Student: What is the target, and where is the site?

Tutor: It is an antitoxin Xre/MbcA/ParS-like toxin-binding domain-containing protein from Gammaproteobacteria, possibly just one domain of it. The site is a loop and the helical stretch that follows it. Every structure and binding outcome here is computed rather than measured.

Student: The target sequence is: MATLKIGSPPAHGYELPSSWAEAFCTTVDHIARFVDLPSQSLKRKDRIMNVKVQTRLIEVHALLRRVRPWFNSDQAAWAWYIGEPLVAFGRLTPAEIIKIHHEKGIEALNDWITERELGGFQ

The starting design, a 90-residue minibinder, is: MESLTDKLFELIFRARRARRERRQGKDMRGVEEAIEEEFAAAFERALARARAIGLESEEAKYMMDLVRRFIAEFPYAEEHRRELERFLRQ

A model of the two together, with the target as the first chain:
């Protein structure tokens, strides 16, 4: 089974939670928690293929892809996503912002990344 | 079904974007007027909600943090800042 590589197309043509878990040395339950999906939705292929599940995974992958150049590894980008408190967001982590604000959180994070890219050192 | 906290959160990033675009030379007066009008309504609702559920609740604390952060971000919020300070002083 192909391991996730941030920025590369998924090997299977869709996002596969077990490939994420392998890439980040963790469990599918952990992945579900930090992308704000029920763990049950990541256990069977028919549930994994649900449009809501795929959309969330694609959104998070796209976010990781944007920040990937800031880090030396895919694992460091994931560590940032799950654990880095962002001052601009009241010290919430990227994962927490998405959990609280869903689509608006993703939009705000993407805009914040754009501002950092345009403003140099932000 | 947009929650009050979602609305306040949205207004913060719209204010940041408007400031960035104004620094780039764009005329943002209409956008800033819309942001101000929407914030005024959300601010009134946030104070009423915080009073109703109690300032010590986690929801109220987060809501007040969002209000404070909008006020810090938006250049035309001085009157709201003063009103917030009066509200929190009680």
């Amino acid at each position: 089974m192909a391991t996730l590589k941030i920025g590369s197309p998924p090997a299977h043509g869709y996002e596969l939670p077990s490939s994420w878990a392998e890439a980040f040395c963790t469990t599918v339950d952990h992945i579900a928690r930090f992308v704000d999906l029920p763990s049950q939705s990541l256990k069977r292929k028919d549930r994994i293929m649900n449009v809501k599940v795929q959309t969330r995974l694609i959104e998070v992958h796209a976010l990781l892809r944007r920040v990937r150049p800031w880090f030396n590894s895919d694992q460091a980008a994931w560590a940032w996503y799950i654990g880095e408190p962002l001052v601009a967001f009241g010290r919430l982590t990227p994962a927490e912002i998405i959990k609280i604000h869903h689509e608006k959180g993703i939009e705000a994070l993407n805009d914040w990344i754009t501002e950092r890219e345009l403003g140099g050192f932000q | 079904m947009e929650s009050l906290t979602d609305k306040l959160f949205e207004l913060i990033f719209r204010a940041r974007r408007a400031r960035r675009e104004r620094r780039q030379g764009k005329d943002m007066r209409g956008v800033e007027e819309a942001i101000e009008e929407e914030f005024a309504a959300a601010f009134e609702r946030a104070l009423a909600r915080a009073r109703a559920i109690g300032l010590e609740s986690e929801e109220a604390k987060y809501m007040m943090d969002l209000v404070r952060r909008f006020i810090a971000e938006f250049p035309y919020a001085e009157e709201h800042r003063r009103e917030l300070e009066r509200f929190l002083r009680q």

Each mutant is made from the best design so far, the incumbent, and compared with it. Binder Glu10, in helix 1, forms a salt bridge with target Lys104. If the binder carried E10D, would it bind more strongly?

Tutor: No, predicted binding stays about the same, and the incumbent stands. Aspartate is one carbon shorter but still pairs with Lys104, so either acid seems to serve here.

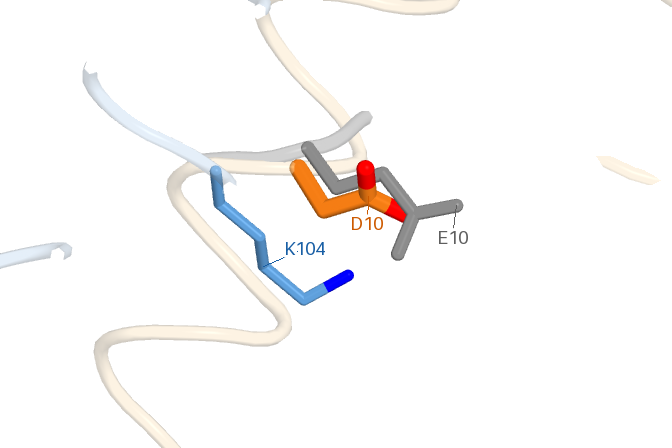
E10D beside target Lys104, with the old side chain gray, the new one orange and target residues blue. Here and below, any dashes link polar atoms that lie close in one sampled model; a bond that most other predictions lack is treated as absent in the text.

Student: Binder Arg16, in helix 1, rests against target Ala88 and hydrogen-bonds to its backbone. Is the R16K mutant a worse binder?

Tutor: Yes, it is predicted to be worse, with no reliable pose. Lysine keeps the charge, so the reach and hydrogen-bonding geometry of arginine's guanidinium group probably matter.

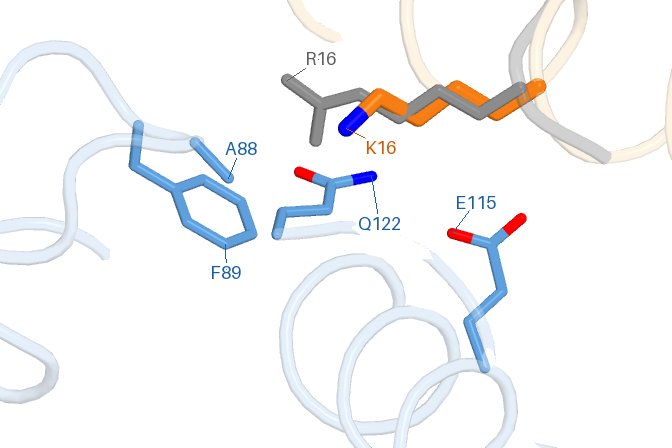
R16K with target Ala88, Phe89, Glu115 and Gln122.

Student: Binder Glu2, in the opening loop, lies against target Lys104 in a salt bridge. Does E2L improve binding?

Tutor: No, it makes predicted binding worse, and the placement becomes uncertain. Leucine cannot pair with a charge, which may explain the loss.

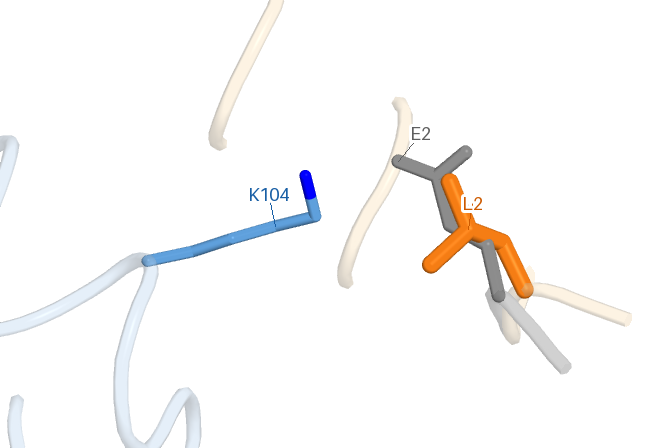
E2L laid onto the earlier design's pose, beside target Lys104.

Student: Binder Phe9, in helix 1, nestles among target Phe89, Ile97, His101, Lys104, Gly105 and Ala108. Would F9S strengthen binding?

Tutor: No, predicted binding weakens greatly, and no dependable pose emerges. A small, polar serine would presumably leave this largely nonpolar pocket empty.

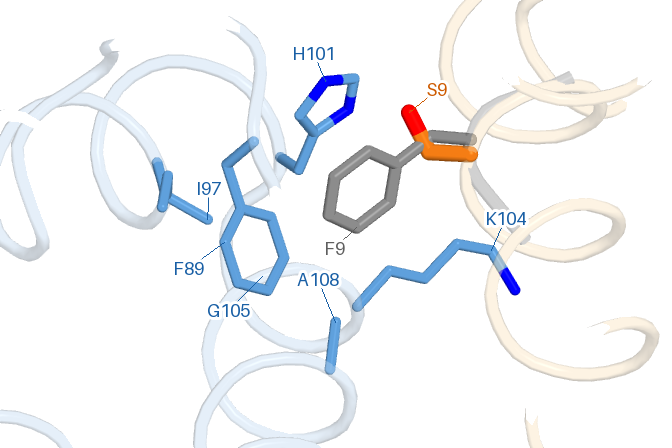
F9S laid onto the earlier design's pose, among target Phe89, Ile97, His101, Lys104, Gly105 and Ala108.

Student: Binder Arg69, in helix 3, hydrogen-bonds to the backbone of target Ala88 and leans on Phe89. Is the R69N mutant worse?

Tutor: No, it is predicted to be far better, and it becomes the incumbent. Asn69 has no steady target contact in this model, so the contacts don't explain the gain. Perhaps a shorter side chain lets helix 3 settle more easily against the target loop.

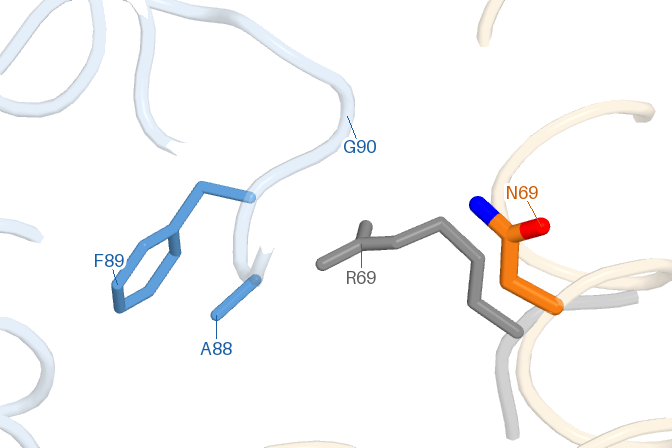
R69N with target Ala88, Phe89 and Gly90.

Student: Binder Tyr62, in helix 3, touches target Leu92, Ile100 and His101, and hydrogen-bonds to that histidine. Does Y62H improve binding?

Tutor: No, it makes predicted binding far worse, with no trustworthy pose. Histidine is smaller and more polar, and may be unable to cover the nonpolar surface while also reaching His101.

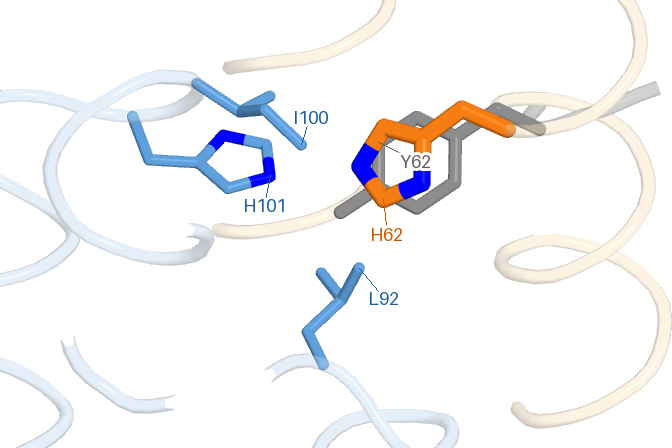
Y62H with target Leu92, Ile100 and His101.

Student: Binder Ile12 in helix 1 and Glu37 in helix 2 have no steady target contacts. If the binder carried both I12L and E37R, would binding get stronger?

Tutor: Yes, it is predicted to get stronger, and both replacements are carried forward. Neither new residue steadily touches the target, but contacts shift elsewhere. Binder Phe13 and Arg20 pick up target Asp111, and binder Asp65 meets target Gly90, while binder Asp6, Phe9 and Glu10 lose interactions with target Lys104. The effect seems indirect, and neither replacement can be credited alone.

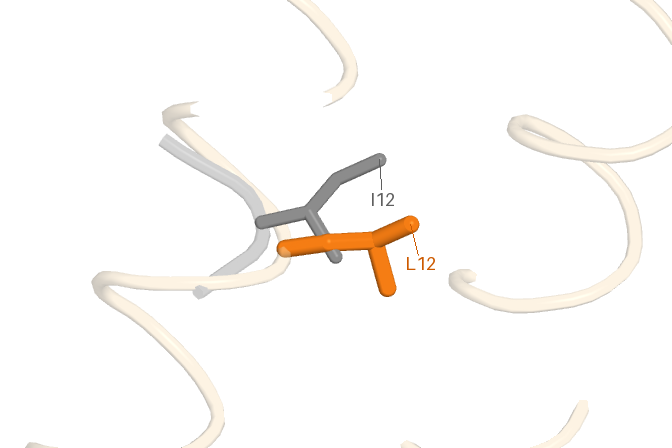
I12L, with no target residue close enough to be drawn.

Student: Binder Phe9 now contacts target Phe89, Ile97, His101, Gly105 and Ala108. Is the F9I mutant worse than the incumbent?

Tutor: Yes, far worse by prediction, and its pose is unresolved. Isoleucine is nonpolar but smaller and branched, which suggests that the pocket needs the size and flat shape of a ring.

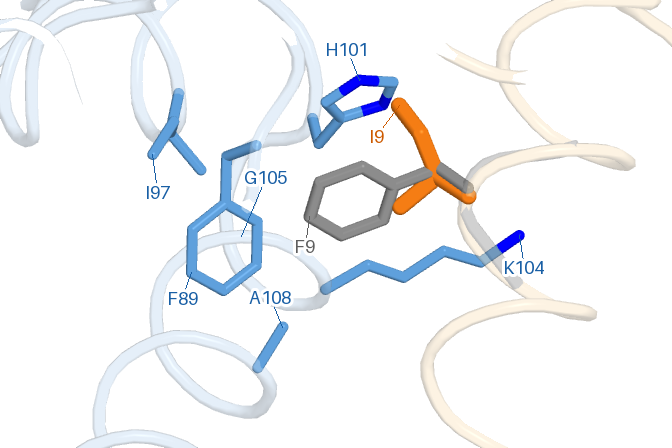
F9I laid onto the earlier design's pose, among target Phe89, Ile97, His101, Lys104, Gly105 and Ala108.

Student: Binder Leu66, in helix 3, only grazes target Gly90. Does L66F improve binding?

Tutor: No, predicted binding is much worse, with no convincing placement. The larger ring might crowd the target loop or disturb the binder's own packing. A light contact need not mean there is room to spare.

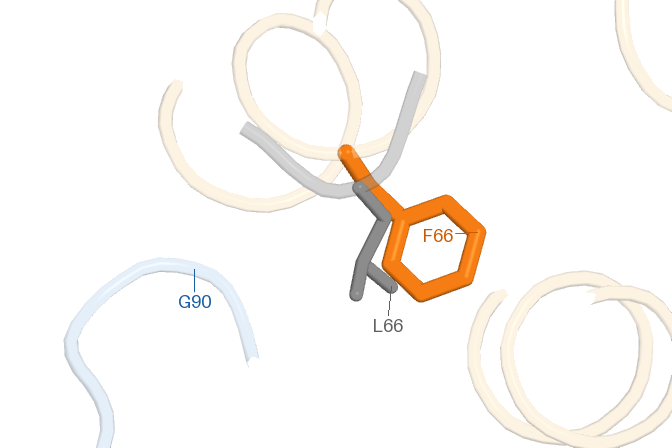
L66F beside target Gly90.

Student: Binder Phe13, in helix 1, lies across target Glu107, Ala108 and Asp111. Would F13Y make binding stronger?

Tutor: No, it is expected to stay about the same, so Phe13 remains. Tyrosine keeps those contacts and adds a hydrogen bond to Glu107. Binder Arg17 and Asn69 gain contact with target Asp111 and Ala88 respectively, while binder Tyr62 loses target Ile100. The new bond may only repay the cost of taking its partners out of water.

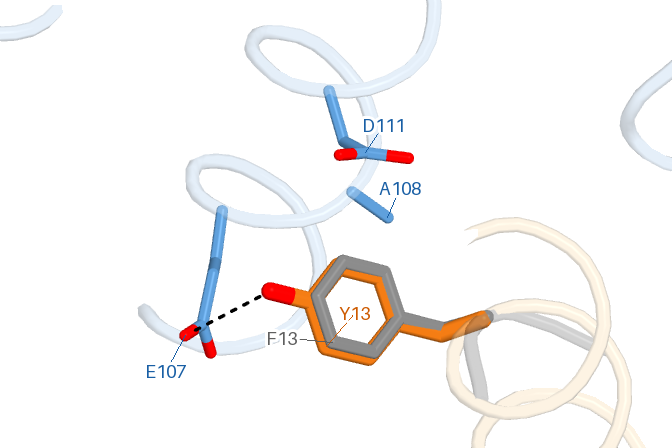
F13Y with target Glu107, Ala108 and Asp111.

Student: Binder Tyr62 still sits against target Leu92, Ile100 and His101, with its hydrogen bond to His101. Is the Y62E mutant worse?

Tutor: Yes, it is predicted to be far worse. Glutamate still touches Ile100 and hydrogen-bonds to His101, but loses Leu92. Binder Phe9 and Glu10 regain target Lys104, while binder Asn69 loses a hydrogen bond the incumbent makes to the target's Gly90 backbone. Bonding to His101 appears insufficient without the ring, and a charge may suit this nonpolar patch poorly.

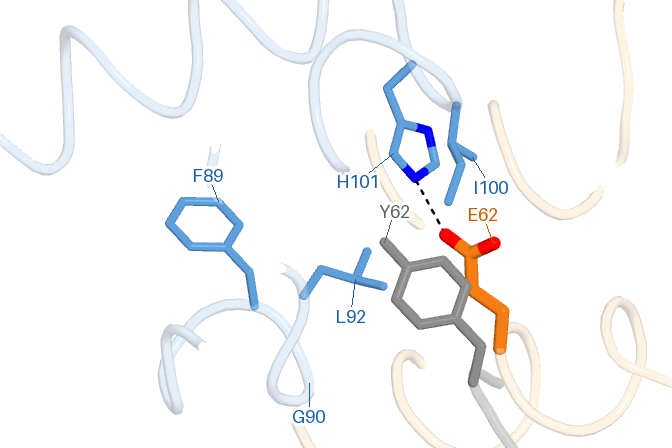
Y62E with target Phe89, Gly90, Leu92, Ile100 and His101.

Student: In the incumbent, binder Glu10 only brushes target Lys104. Does E10D improve binding in this setting?

Tutor: Yes, predicted binding improves, and this mutant takes over. Asp10 restores the salt bridge with Lys104. The same replacement was neutral when glutamate already made that bridge, so its value seems to depend on how the rest of the binder sits.

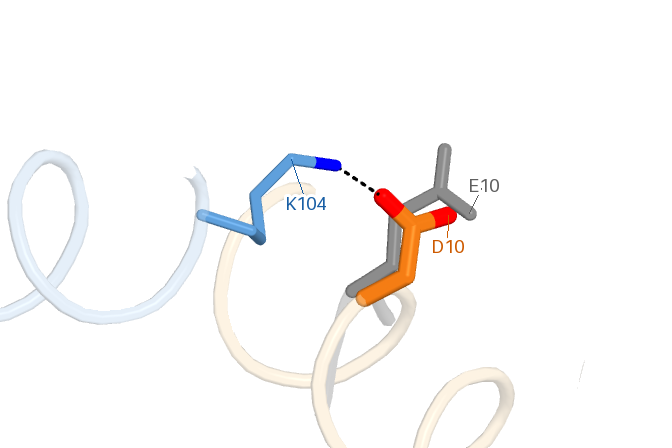
E10D beside target Lys104.

Student: Binder Glu21, in helix 1, makes no lasting contact with the target. If the binder carried E21A, would binding get stronger?

Tutor: No, computed binding stays about the same, and Glu21 is kept. Alanine makes no steady contact either, though binder Tyr62 loses its contact with target Gly90. Position 21 probably contributes little to the interface.

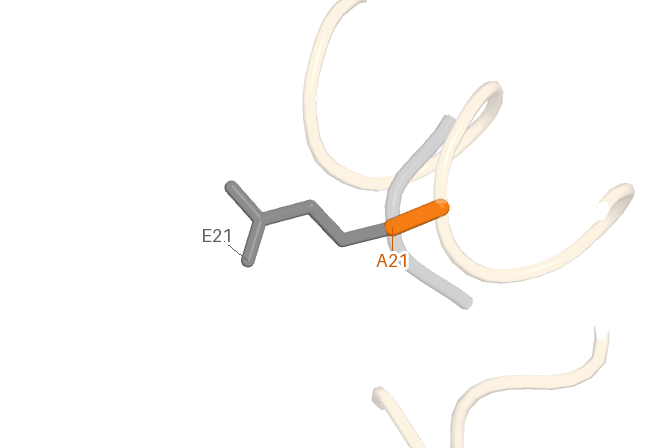
E21A, with no target residue near enough to be drawn.

Student: Binder Asn69 now hydrogen-bonds to the backbone of target Val87 and Gly90. Is the N69Q mutant worse than the incumbent?

Tutor: Yes, the prediction is far worse. Glutamine loses those bonds and merely skims target Ala88, Phe89 and Gly90. Binder Tyr62 trades contact with Gly90 for packing against His101. Binder Arg20 loses its bond to the target's Asp111 backbone, and binder Arg23 its salt bridge with target Glu115. One extra carbon likely misplaces the amide and shifts the binder.

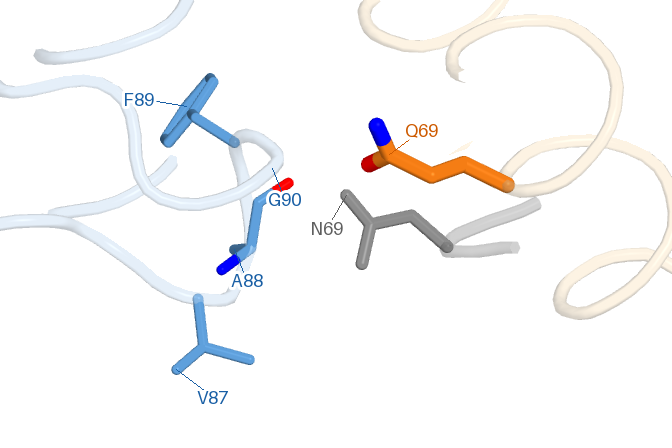
N69Q with target Val87, Ala88, Phe89 and Gly90.

Student: Binder Arg16 still touches target Ala88 and hydrogen-bonds to its backbone. Does R16E improve binding?

Tutor: No, it makes predicted binding far worse, and no pose is well supported. Glutamate cannot donate a hydrogen bond to a backbone carbonyl, and it brings negative charge near target Glu115. Since lysine also fell short, the position seems to need arginine's shape as well as its charge.

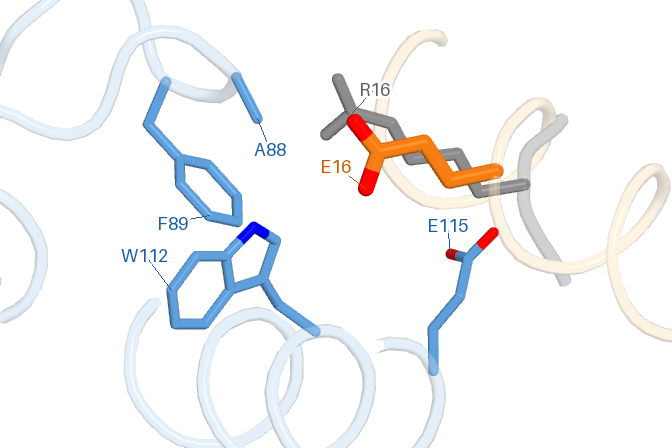
R16E with target Ala88, Phe89, Trp112 and Glu115.

Student: Binder Phe9 sits among target Phe89, Ile97, His101, Lys104, Gly105 and Ala108. Would F9N give stronger binding?

Tutor: No, modelled binding weakens sharply, and the placement is unreliable. A small polar amide is a poor match for this pocket. As with serine and isoleucine, the likely problem is losing the large ring that fills it.

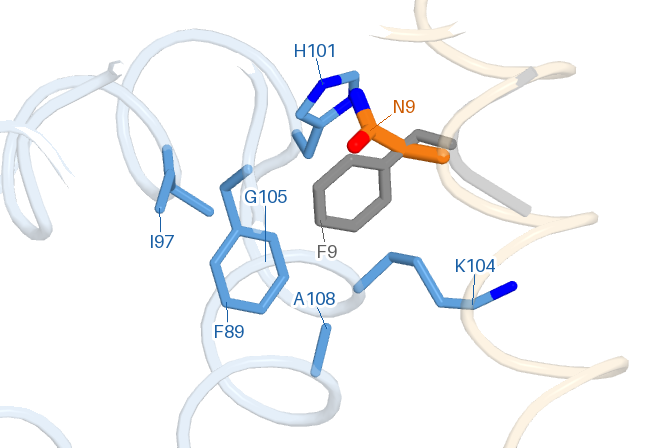
F9N laid onto the earlier design's pose, among target Phe89, Ile97, His101, Lys104, Gly105 and Ala108.

Student: Take binder Asn69 again, with its bonds to the target's Val87 and Gly90 backbone. Is the N69W mutant worse?

Tutor: Yes, it is predicted to be far worse. Tryptophan lies against target Phe89 and Gly90 but makes neither bond. Binder Arg20 and Tyr62 gain packing with target Glu115 and His101 respectively. However, binder Arg16 loses its packing against Ala88, Arg20 its bond to the Asp111 backbone, and Arg23 its bridge with Glu115. Arginine, glutamine and tryptophan all trail asparagine, suggesting that this spot suits a short polar side chain.

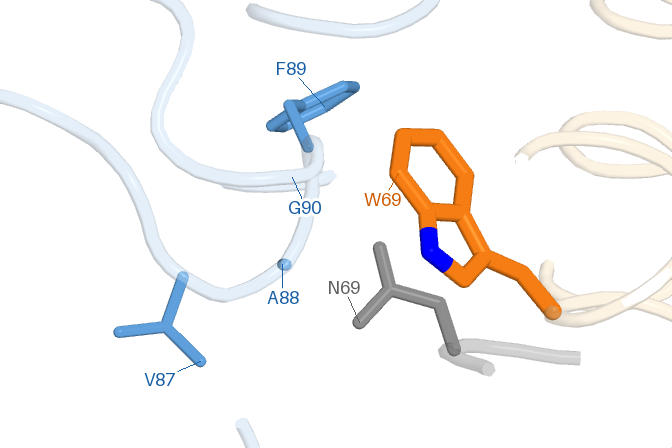
N69W with target Val87, Ala88, Phe89 and Gly90.

Student: Binder Tyr62 now contacts target Gly90 and Leu92 and hydrogen-bonds to His101. Does Y62F improve binding?

Tutor: No, predicted binding is far worse, without a credible pose. Only the hydroxyl is removed, which points to the importance of the bond to His101. Together with histidine and glutamate, this suggests that tyrosine's ring and hydroxyl are needed together.

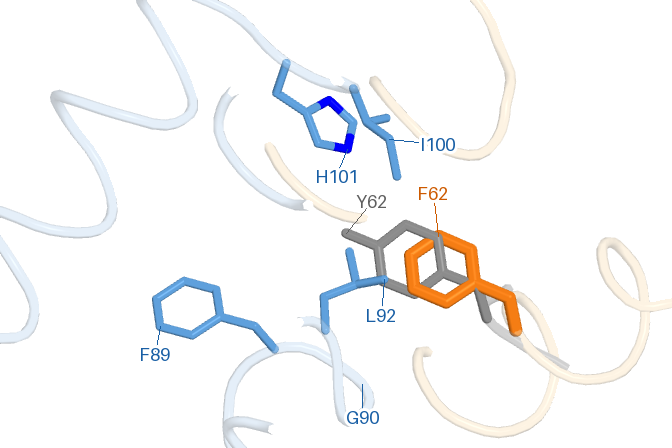
Y62F with target Phe89, Gly90, Leu92, Ile100 and His101.

Student: Which design is best overall?

Tutor: The one carrying R69N, I12L, E37R and E10D. It is predicted to bind far better than the start, and its interface is modelled with confidence. Its sequence is: MESLTDKLFDLLFRARRARRERRQGKDMRGVEEAIEREFAAAFERALARARAIGLESEEAKYMMDLVRNFIAEFPYAEEHRRELERFLRQ

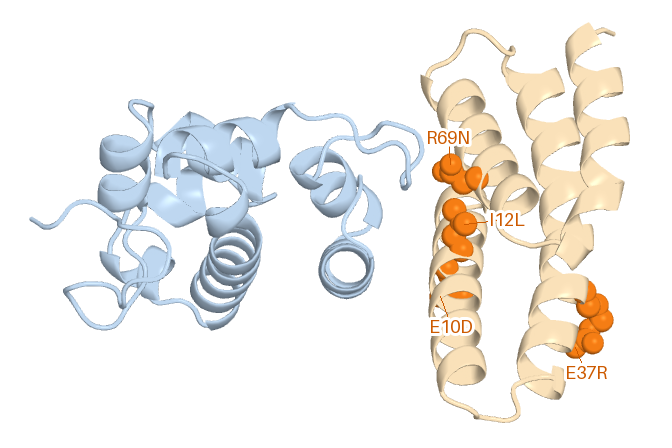
The whole final complex, with the target pale blue, the binder pale orange and side chains that differ from the start as orange spheres.

Student: So what does this target want from a binder?

Tutor: The predictions favor phenylalanine at binder position 9, filling the pocket around target Phe89, Ile97 and Ala108, and tyrosine at 62, covering target Leu92 while bonding to His101. Along the target loop, they favor arginine at 16 for the Ala88 backbone and asparagine at 69 for the Val87 and Gly90 backbone. Either phenylalanine or tyrosine serves at 13.

Around these, they favor complementary charges, with binder Glu2 retained and Asp10 facing target Lys104. The final model also pairs binder Asp6 with target His101, Asp65 with Arg91, and Arg17, Arg20 and Arg23 with the acidic patch of Asp111 and Glu115, though none of those binder positions is varied. Leu12 and Arg37 are supported only as a pair.

The predictions argue against smaller side chains at 9, added bulk at 66 or 69, and giving up arginine at 16 or either the ring or the hydroxyl at 62. At those positions, even close chemical relatives are predicted to weaken binding.